The target is a bacterial response regulator receiver protein: MSTQPIKVVLIDDEEEFSSTLAERLTLRGYETQTAASGEAGLDLVSNQPFDIAILDLLMPGMSGLDTLRQIKSLTPELPVVLLTGHGSTREGMEGMRLGAFDYLMKPLDINELTKKILSAVKN

The starting design is a 94-residue minibinder: SSAEEEKEVERLELELFFIIAEIGKTARDIAKAPKLSEENRRRLKELDKDHAALIEEFLAESDVERLKELIKRAKELLEEVKELARKVAEENRQ

Co-folded model of the target and the binder:
């Protein structure tokens, strides 16, 4: 029986949102790490294994779409769930075309997120 | 008014986004089925082409009337993909 928690990388530049979400996921038994930029997220993904990435599409600097492209190039089997908003539906659609596993609209429902995490890692 | 038209475009874009995304997720689930016949694989490929066309037209920016037309097409395609999903699921129940 596996004792390892599901490992989550959360890539979002809004630090209060990220830390709050990571805390809530940790209370639910996930092992969560955060990155405040696409570049930092790629460093994490390149240096250690994760079961799922949660990626915000609207970040300053390296875009969420560029981050997704590079994740899929480096680790094509890592499922990515996109965080999108009303102002980023076009980027969300492009992300789904590029192979994102699923999406969630902000403001986030954590119960919906955990359902998508379980769906992504089970298959 | 221009502000009201802009809100209508945003609403329609959001609706279209959800439908197109559901099509893609359903198609991905079909593709992962343990048994997928050549007939069903060919049908899925046809539906994937229609799906890609919807995505390209969504990304090309549209007015209210165009978005309403795309939503109608997206709903029809979603029903076609769901029908194929049911057929594949039934074939894999054995």
């Amino acid at each position: 029986m596996s004792t390892q928690p599901i490992k989550v990388v959360l890539i979002d530049d809004e630090e209060e949102f990220s830390s709050t979400l990571a805390e809530r996921l940790t209370l639910r038994g996930y092992e969560t790490q955060t990155a405040a930029s696409g570049e930092a997220g790629l460093d994490l993904v390149s240096n250690q294994p994760f079961d799922i990435a949660i990626l915000d599409l609207l970040m300053p600097g390296m875009s969420g779409l560029d981050t997704l492209r590079q994740i899929k190039s480096l680790t094509p089997e890592l499922p990515v769930v996109l965080l999108t908003g009303h102002g980023s539906t076009r980027e969300g659609m492009e992300g789904m075309r590029l192979g994102a596993f699923d999406y969630l609209m902000k403001p986030l429902d954590i119960n919906e997120l955990t359902k998508k995490i379980l769906s992504a890692v089970k298959n | 008014s221009s502000a009201e038209e802009e809100k209508e475009v945003e609403r329609l874009e959001l609706e279209l986004f959800f439908i197109i995304a559901e099509i893609g997720k359903t198609a991905r689930d079909i593709a992962k089925a343990p048994k997928l016949s050549e007939e069903n694989r060919r049908r899925l490929k046809e539906l994937d082409k229609d799906h890609a066309a919807l995505i390209e037209e969504f990304l090309a920016e549209s007015d209210v009337e165009r978005l309403k037309e795309l939503i109608k097409r997206a709903k029809e395609l979603l029903e076609e993909v769901k029908e194929l999903a049911r057929k594949v699921a039934e074939e894999n129940r054995q």

The site spans a target helix carrying Thr89, Arg90, Gly92, Met93 and Arg97, a strand carrying Asp102, Tyr103 and Met105, and nearby loops. The binder's first helix lies across both helix and strand, while its second meets the target's Arg90, Met93 and Arg97. Every structure and outcome here comes from computation rather than measurement.

Each round makes one or more replacements in the parent sequence, the best binder design up to that point.

What's the verdict on leucine 14 to valine, in the binder's first helix? Neutral: predicted binding is about the same, and the parent sequence stays. Leu14 only grazes the target's His86, Thr89 and Met105. The shorter valine settles against His86, and the binder's Phe17 gains contact with target Thr84 and Met105, without a clear net benefit.

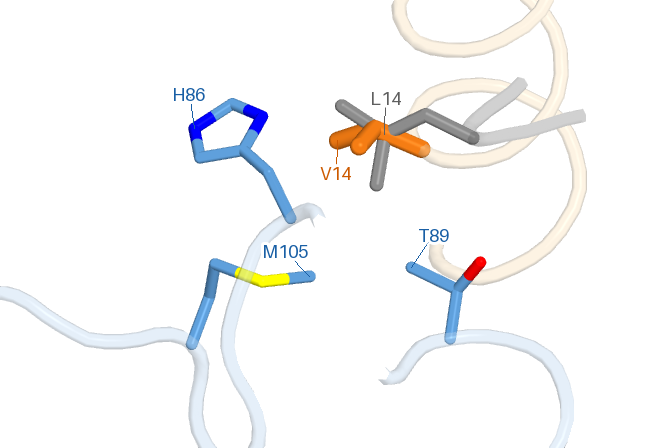
Leucine 14 to valine, with the old side chain in gray, the new one in orange, and target His86, Thr89 and Met105 in blue. In every panel, a dashed line is a polar contact in that particular model; only those that persist from model to model count as bonds in the text.

Does phenylalanine 17 to arginine compromise recognition of the target? Yes, predicted recognition suffers severely. From the first helix, Phe17 rests against the target's Thr89, Gly92, Met93 and Tyr103. With arginine, no reliable bound arrangement emerges, plausibly because this largely nonpolar patch cannot compensate for burying a charge.

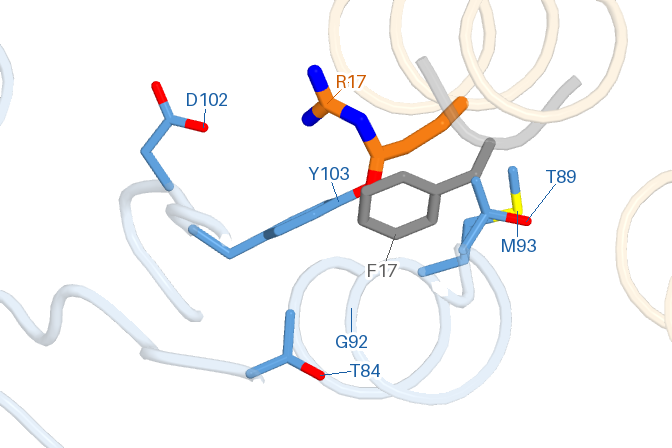
Phenylalanine 17 to arginine, near target Thr89, Gly92, Met93, Asp102 and Tyr103.

Does phenylalanine 17 to histidine reduce the binder's affinity for the target? Yes, predicted affinity falls sharply, and the binder's placement becomes uncertain. Histidine keeps an aromatic ring, but a smaller, more polar one, probably a poor substitute against the target's Met93 and Tyr103.

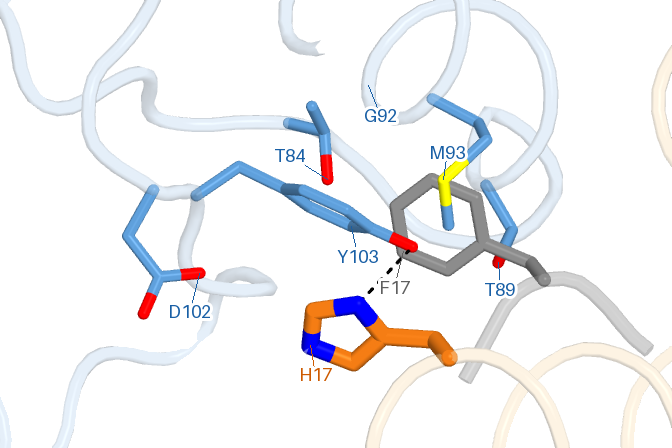
Phenylalanine 17 to histidine, among target Thr84, Thr89, Gly92, Met93 and Tyr103.

What's the verdict on leucine 14 to tyrosine together with phenylalanine 18 to leucine? Neutral, with modelled binding little changed, so neither is kept. Tyr14 lies against the target's His86 and Met105, while Leu18 retains Phe18's contact with target Tyr103 but loses Met105. Elsewhere, binder Leu59 gains target Arg97, and binder Arg28 stops resting on target Phe101. These gains and losses may offset each other.

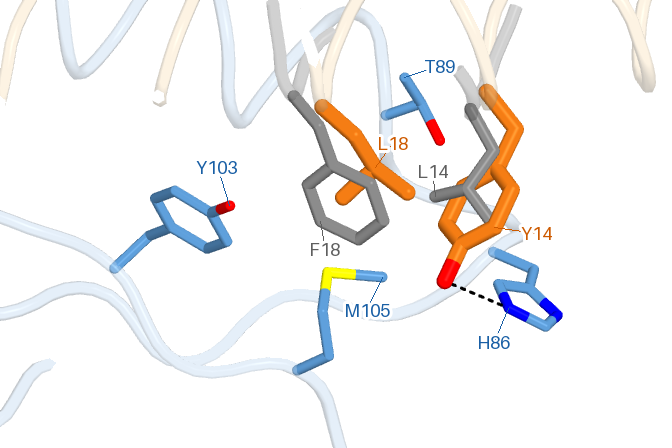
Leucine 14 to tyrosine and phenylalanine 18 to leucine, with target His86, Thr89, Tyr103 and Met105.

Does pairing phenylalanine 17 to tyrosine with glutamate 61 to tyrosine compromise recognition? Yes, predicted recognition is far poorer, with no dependable model of the complex. The binder's Glu61, in a loop, only brushes target Arg90, whereas Phe17 is closely surrounded. An added hydroxyl at position 17 may be hard to accommodate, though this round cannot separate the two replacements.

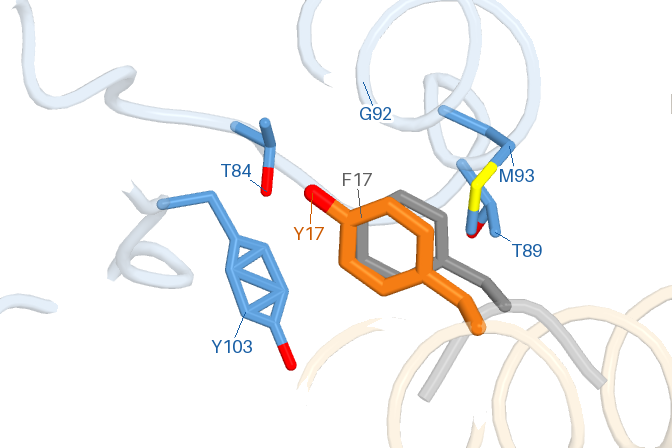
Phenylalanine 17 to tyrosine, beside target Thr89, Gly92, Met93 and Tyr103.

Does phenylalanine 17 to asparagine reduce affinity? Yes, computed affinity drops steeply, and the binder cannot be placed with confidence. A short polar amide presumably cannot cover the surface that the phenyl ring occupies between the target's helix and strand.

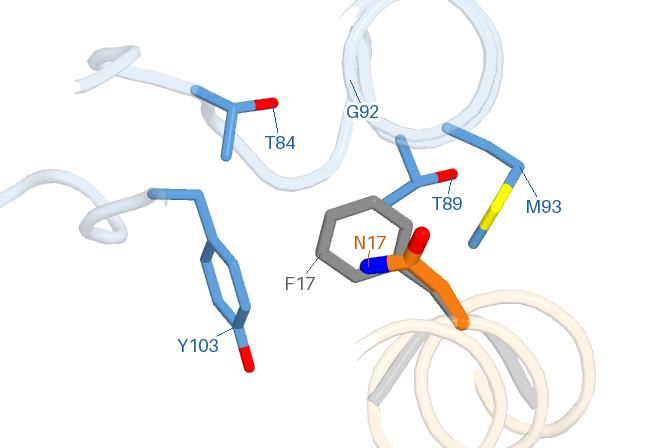
Phenylalanine 17 to asparagine, overlaid on the parent's pose with target Thr89, Gly92, Met93 and Tyr103.

What's the verdict on phenylalanine 17 to aspartate? Strongly unfavourable, with much weaker predicted binding and no trustworthy placement. Aspartate would both give up the ring's contacts and bring a negative charge beside the target's Met93 and Tyr103, where shedding its water is likely costly. Phe17 stays.

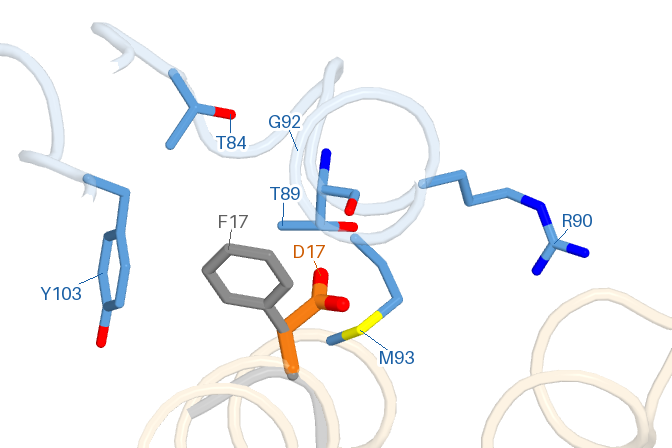
Phenylalanine 17 to aspartate, overlaid on the parent's pose with target Thr89, Arg90, Met93 and Tyr103.

Does arginine 28 to valine compromise recognition? No, modelled recognition is essentially unaffected, and the parent sequence stands. Arg28, on the first helix, leans on the target's Phe101 and hydrogen-bonds to its backbone. Valine makes no lasting target contact, while binder Leu59 picks up target Arg97. Whether that makes up for the loss is unclear.

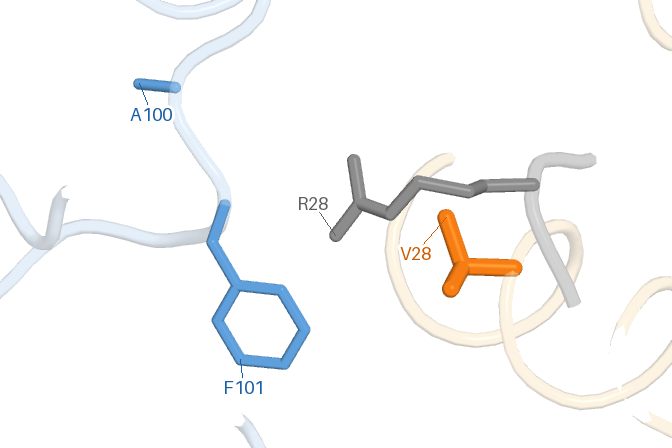
Arginine 28 to valine, with target Ala100 and Phe101.

Does isoleucine 20 to leucine reduce affinity? No, predicted affinity increases, and Leu20 enters the parent sequence. Both side chains reach from the first helix to the target's Met93. Leucine is the same size but branches farther from the backbone, which may fit the methionine better and generally suits a helix. The contacts alone do not explain the gain.

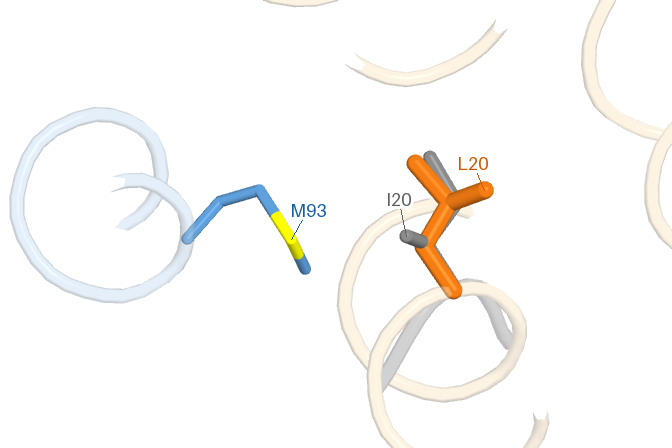
Isoleucine 20 to leucine, beside target Met93.

What's the verdict on leucine 14 to valine now that Leu20 is present? Neutral again: expected binding hardly moves, and Leu14 remains. Valine trades light touches on the target's His86, Thr89 and Met105 for firmer contact with His86, while binder Phe17 reaches Met105. The exchange appears roughly even.

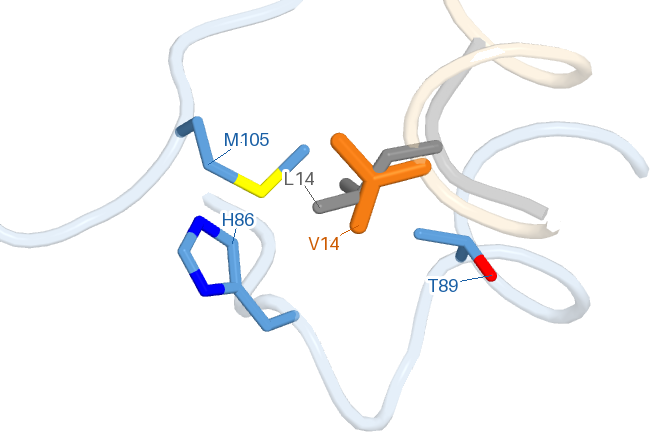
Leucine 14 to valine, near target His86, Thr89 and Met105.

Does lysine 25 to arginine, combined with serine 62 to glutamate, compromise recognition? Yes, recognition is predicted to worsen, and both are dropped. Like Lys25 on the first helix, Arg25 forms a salt bridge with target Asp102 near the like-charged target Lys116, but it rests on Asp102 instead of Met96. In the binder's loop, Glu62 loses serine's hydrogen bond to target Arg90. Binder Phe58 also loses target Thr89, and new contacts elsewhere apparently fail to compensate. Either replacement could be responsible.

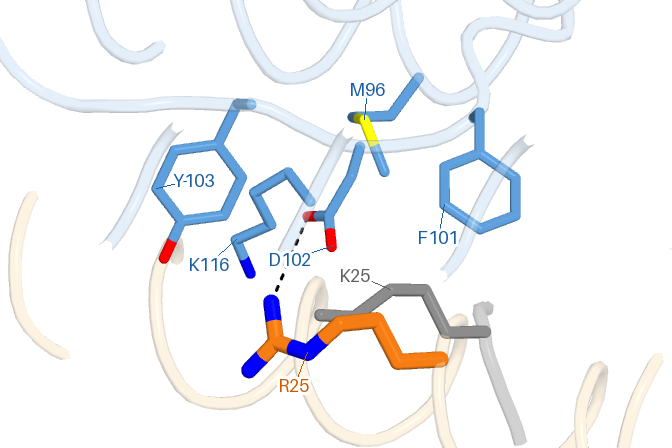
Lysine 25 to arginine, with target Met96, Asp102 and Lys116.

Does glutamate 13 to arginine plus phenylalanine 17 to arginine reduce affinity? Yes, modelled affinity decreases greatly, leaving no credible bound arrangement. The binder's Glu13 forms a salt bridge with target Arg90, which an arginine would be expected to repel. However, Arg17 alone is already very damaging in an earlier round, so the cost of Arg13 is unknown.

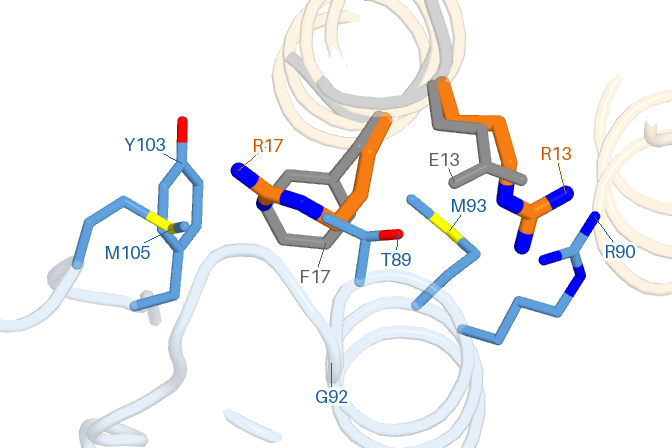
Glutamate 13 to arginine and phenylalanine 17 to arginine, overlaid on the parent's pose with target Arg90, Met93 and Tyr103.

What's the verdict on phenylalanine 18 to isoleucine? Favourable: predicted binding improves, and Ile18 is carried forward. Phe18 lies against the target's Tyr103 and Met105, whereas isoleucine only skims Tyr103. Reduced contact does not account for the improvement, but this position evidently has no need of a large ring.

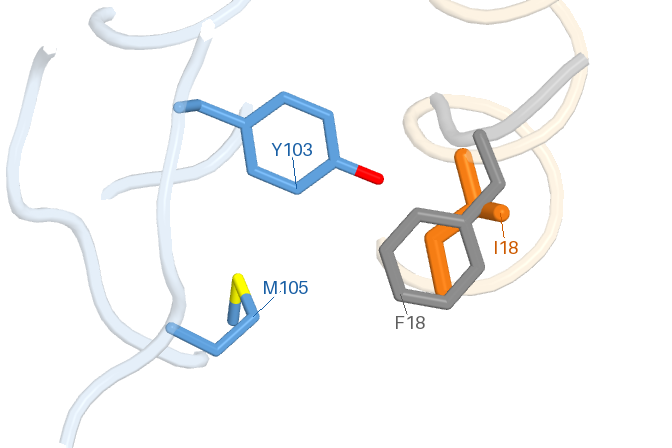
Phenylalanine 18 to isoleucine, beside target Tyr103 and Met105.

Does leucine 14 to valine with serine 62 to glycine compromise recognition? No, computed recognition improves, and both join the parent sequence. Leu14 by now sits against the target's His86, Thr89 and Met105, and valine keeps His86 and Met105. Binder position 62 only brushes target Arg90 before and after, but binder Glu61 gains contact with Arg90, as does Phe17 with Met105. Glycine may let the loop adjust, or valine may suit the presence of Ile18. Neither is tested alone in this parent.

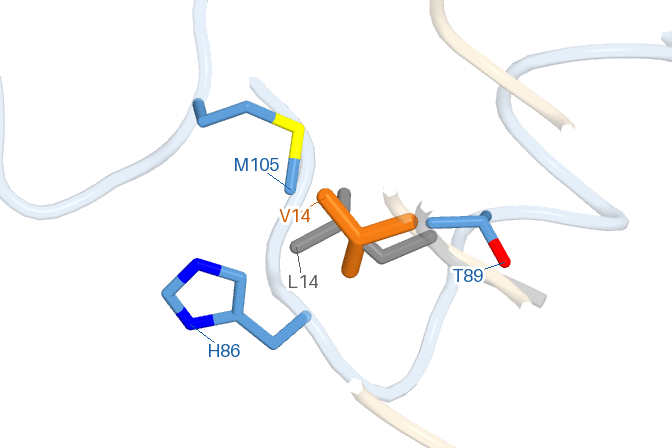
Leucine 14 to valine, alongside target His86, Thr89 and Met105.

Does arginine 28 to histidine reduce affinity? Yes, predicted affinity is much lower. Histidine loses both the hydrogen bond and the packing at target Phe101, and binder Lys25 no longer lies against target Met96 and Asp102. Since valine also loses Phe101 at little cost in an earlier parent, the penalty may depend on the surrounding sequence or these secondary losses.

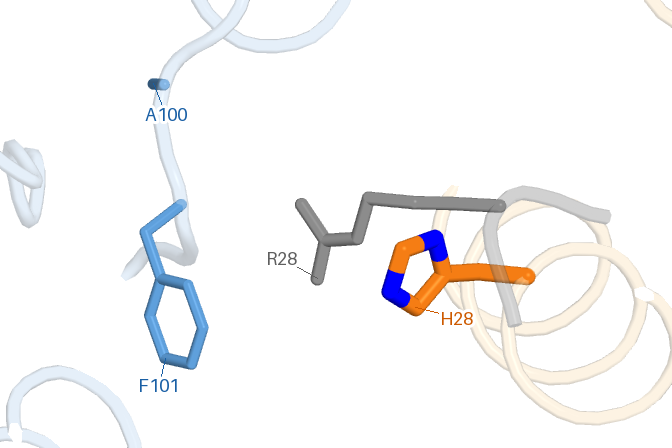
Arginine 28 to histidine, near target Ala100 and Phe101.

What's the verdict on alanine 21 to valine? Neutral, with computed binding about level, so Ala21 stays. On the first helix, valine keeps alanine's contact with target Tyr103 and adds Met96, while binder Leu59 gains target Met93. However, the binder's Val14, Phe17 and Lys25 lose target Met105, Thr84 and Met96, respectively. The extra bulk seems merely to redistribute contact.

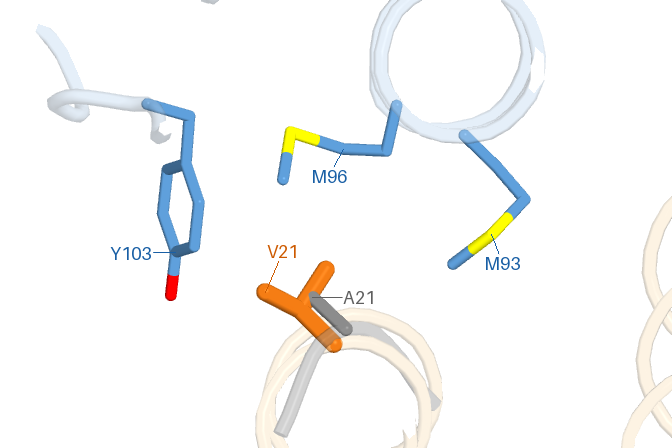
Alanine 21 to valine, with target Met93, Met96 and Tyr103.

Does arginine 28 to serine compromise recognition? Yes, modelled recognition deteriorates badly, and Arg28 is retained. The short serine has no hold on target Phe101, and the binder's Val14 and Lys25 lose target Met105 and Met96, respectively. As with histidine, this suggests that the current parent depends on arginine's reach more than the starting design does.

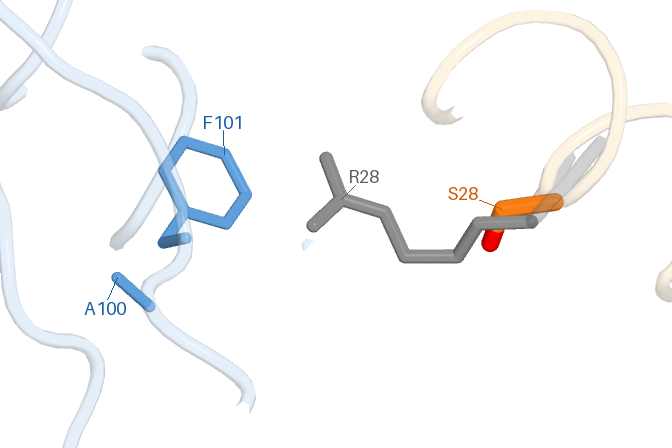
Arginine 28 to serine, beside target Ala100 and Phe101.

Does isoleucine 55 to leucine reduce affinity? Yes, expected affinity falls a long way, so Ile55 stays. Both residues meet the target's Met93 and Arg97 from the second helix, although binder Val14 loses target Met105 in the variant. Isoleucine's shape may matter here, but the contacts do not explain so large a drop.

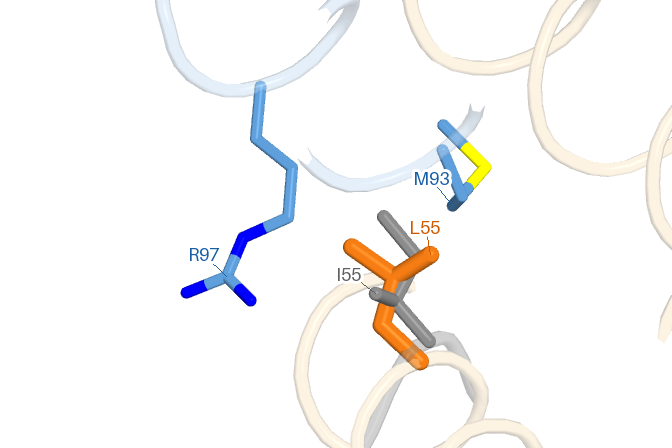
Isoleucine 55 to leucine, with target Met93 and Arg97.

The best design overall carries Val14, Ile18, Leu20 and Gly62, has a confidently modelled interface, and is predicted to bind far better than the start: SSAEEEKEVERLEVELFIILAEIGKTARDIAKAPKLSEENRRRLKELDKDHAALIEEFLAEGDVERLKELIKRAKELLEEVKELARKVAEENRQ

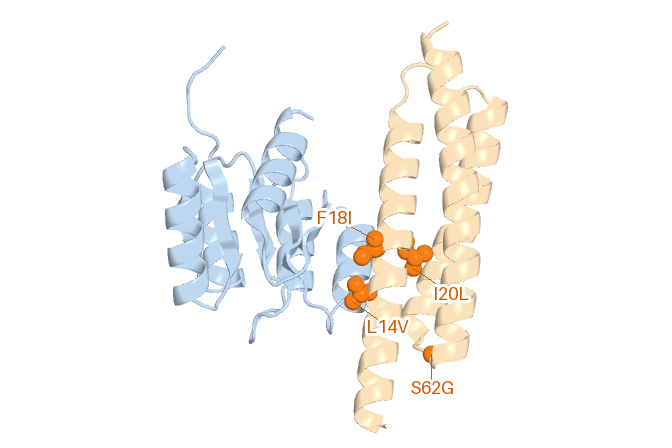
The whole final complex, with the target in pale blue, the binder in pale orange, and side chains that differ from the start as orange spheres.

The predictions favour a binder centred on Phe17, whose nonpolar ring covers the target's Thr89, Gly92, Met93 and Tyr103. Around target Met93 they favour specific hydrophobic shapes, leucine at binder position 20 and isoleucine at 55, with Phe58 alongside. Isoleucine is preferred to phenylalanine at 18, alanine or valine serves at 21, and Val14 and Gly62 help as a pair.

Around this core, the best design keeps Arg28 reaching the backbone of target Phe101. Its Glu13, Lys25 and Glu56 form salt bridges with target Arg90, Asp102 and Arg97, respectively, though none of these is tested alone. The predictions argue against polar or charged side chains at 17, histidine or serine at 28, leucine at 55, and the combination of Arg25 with Glu62.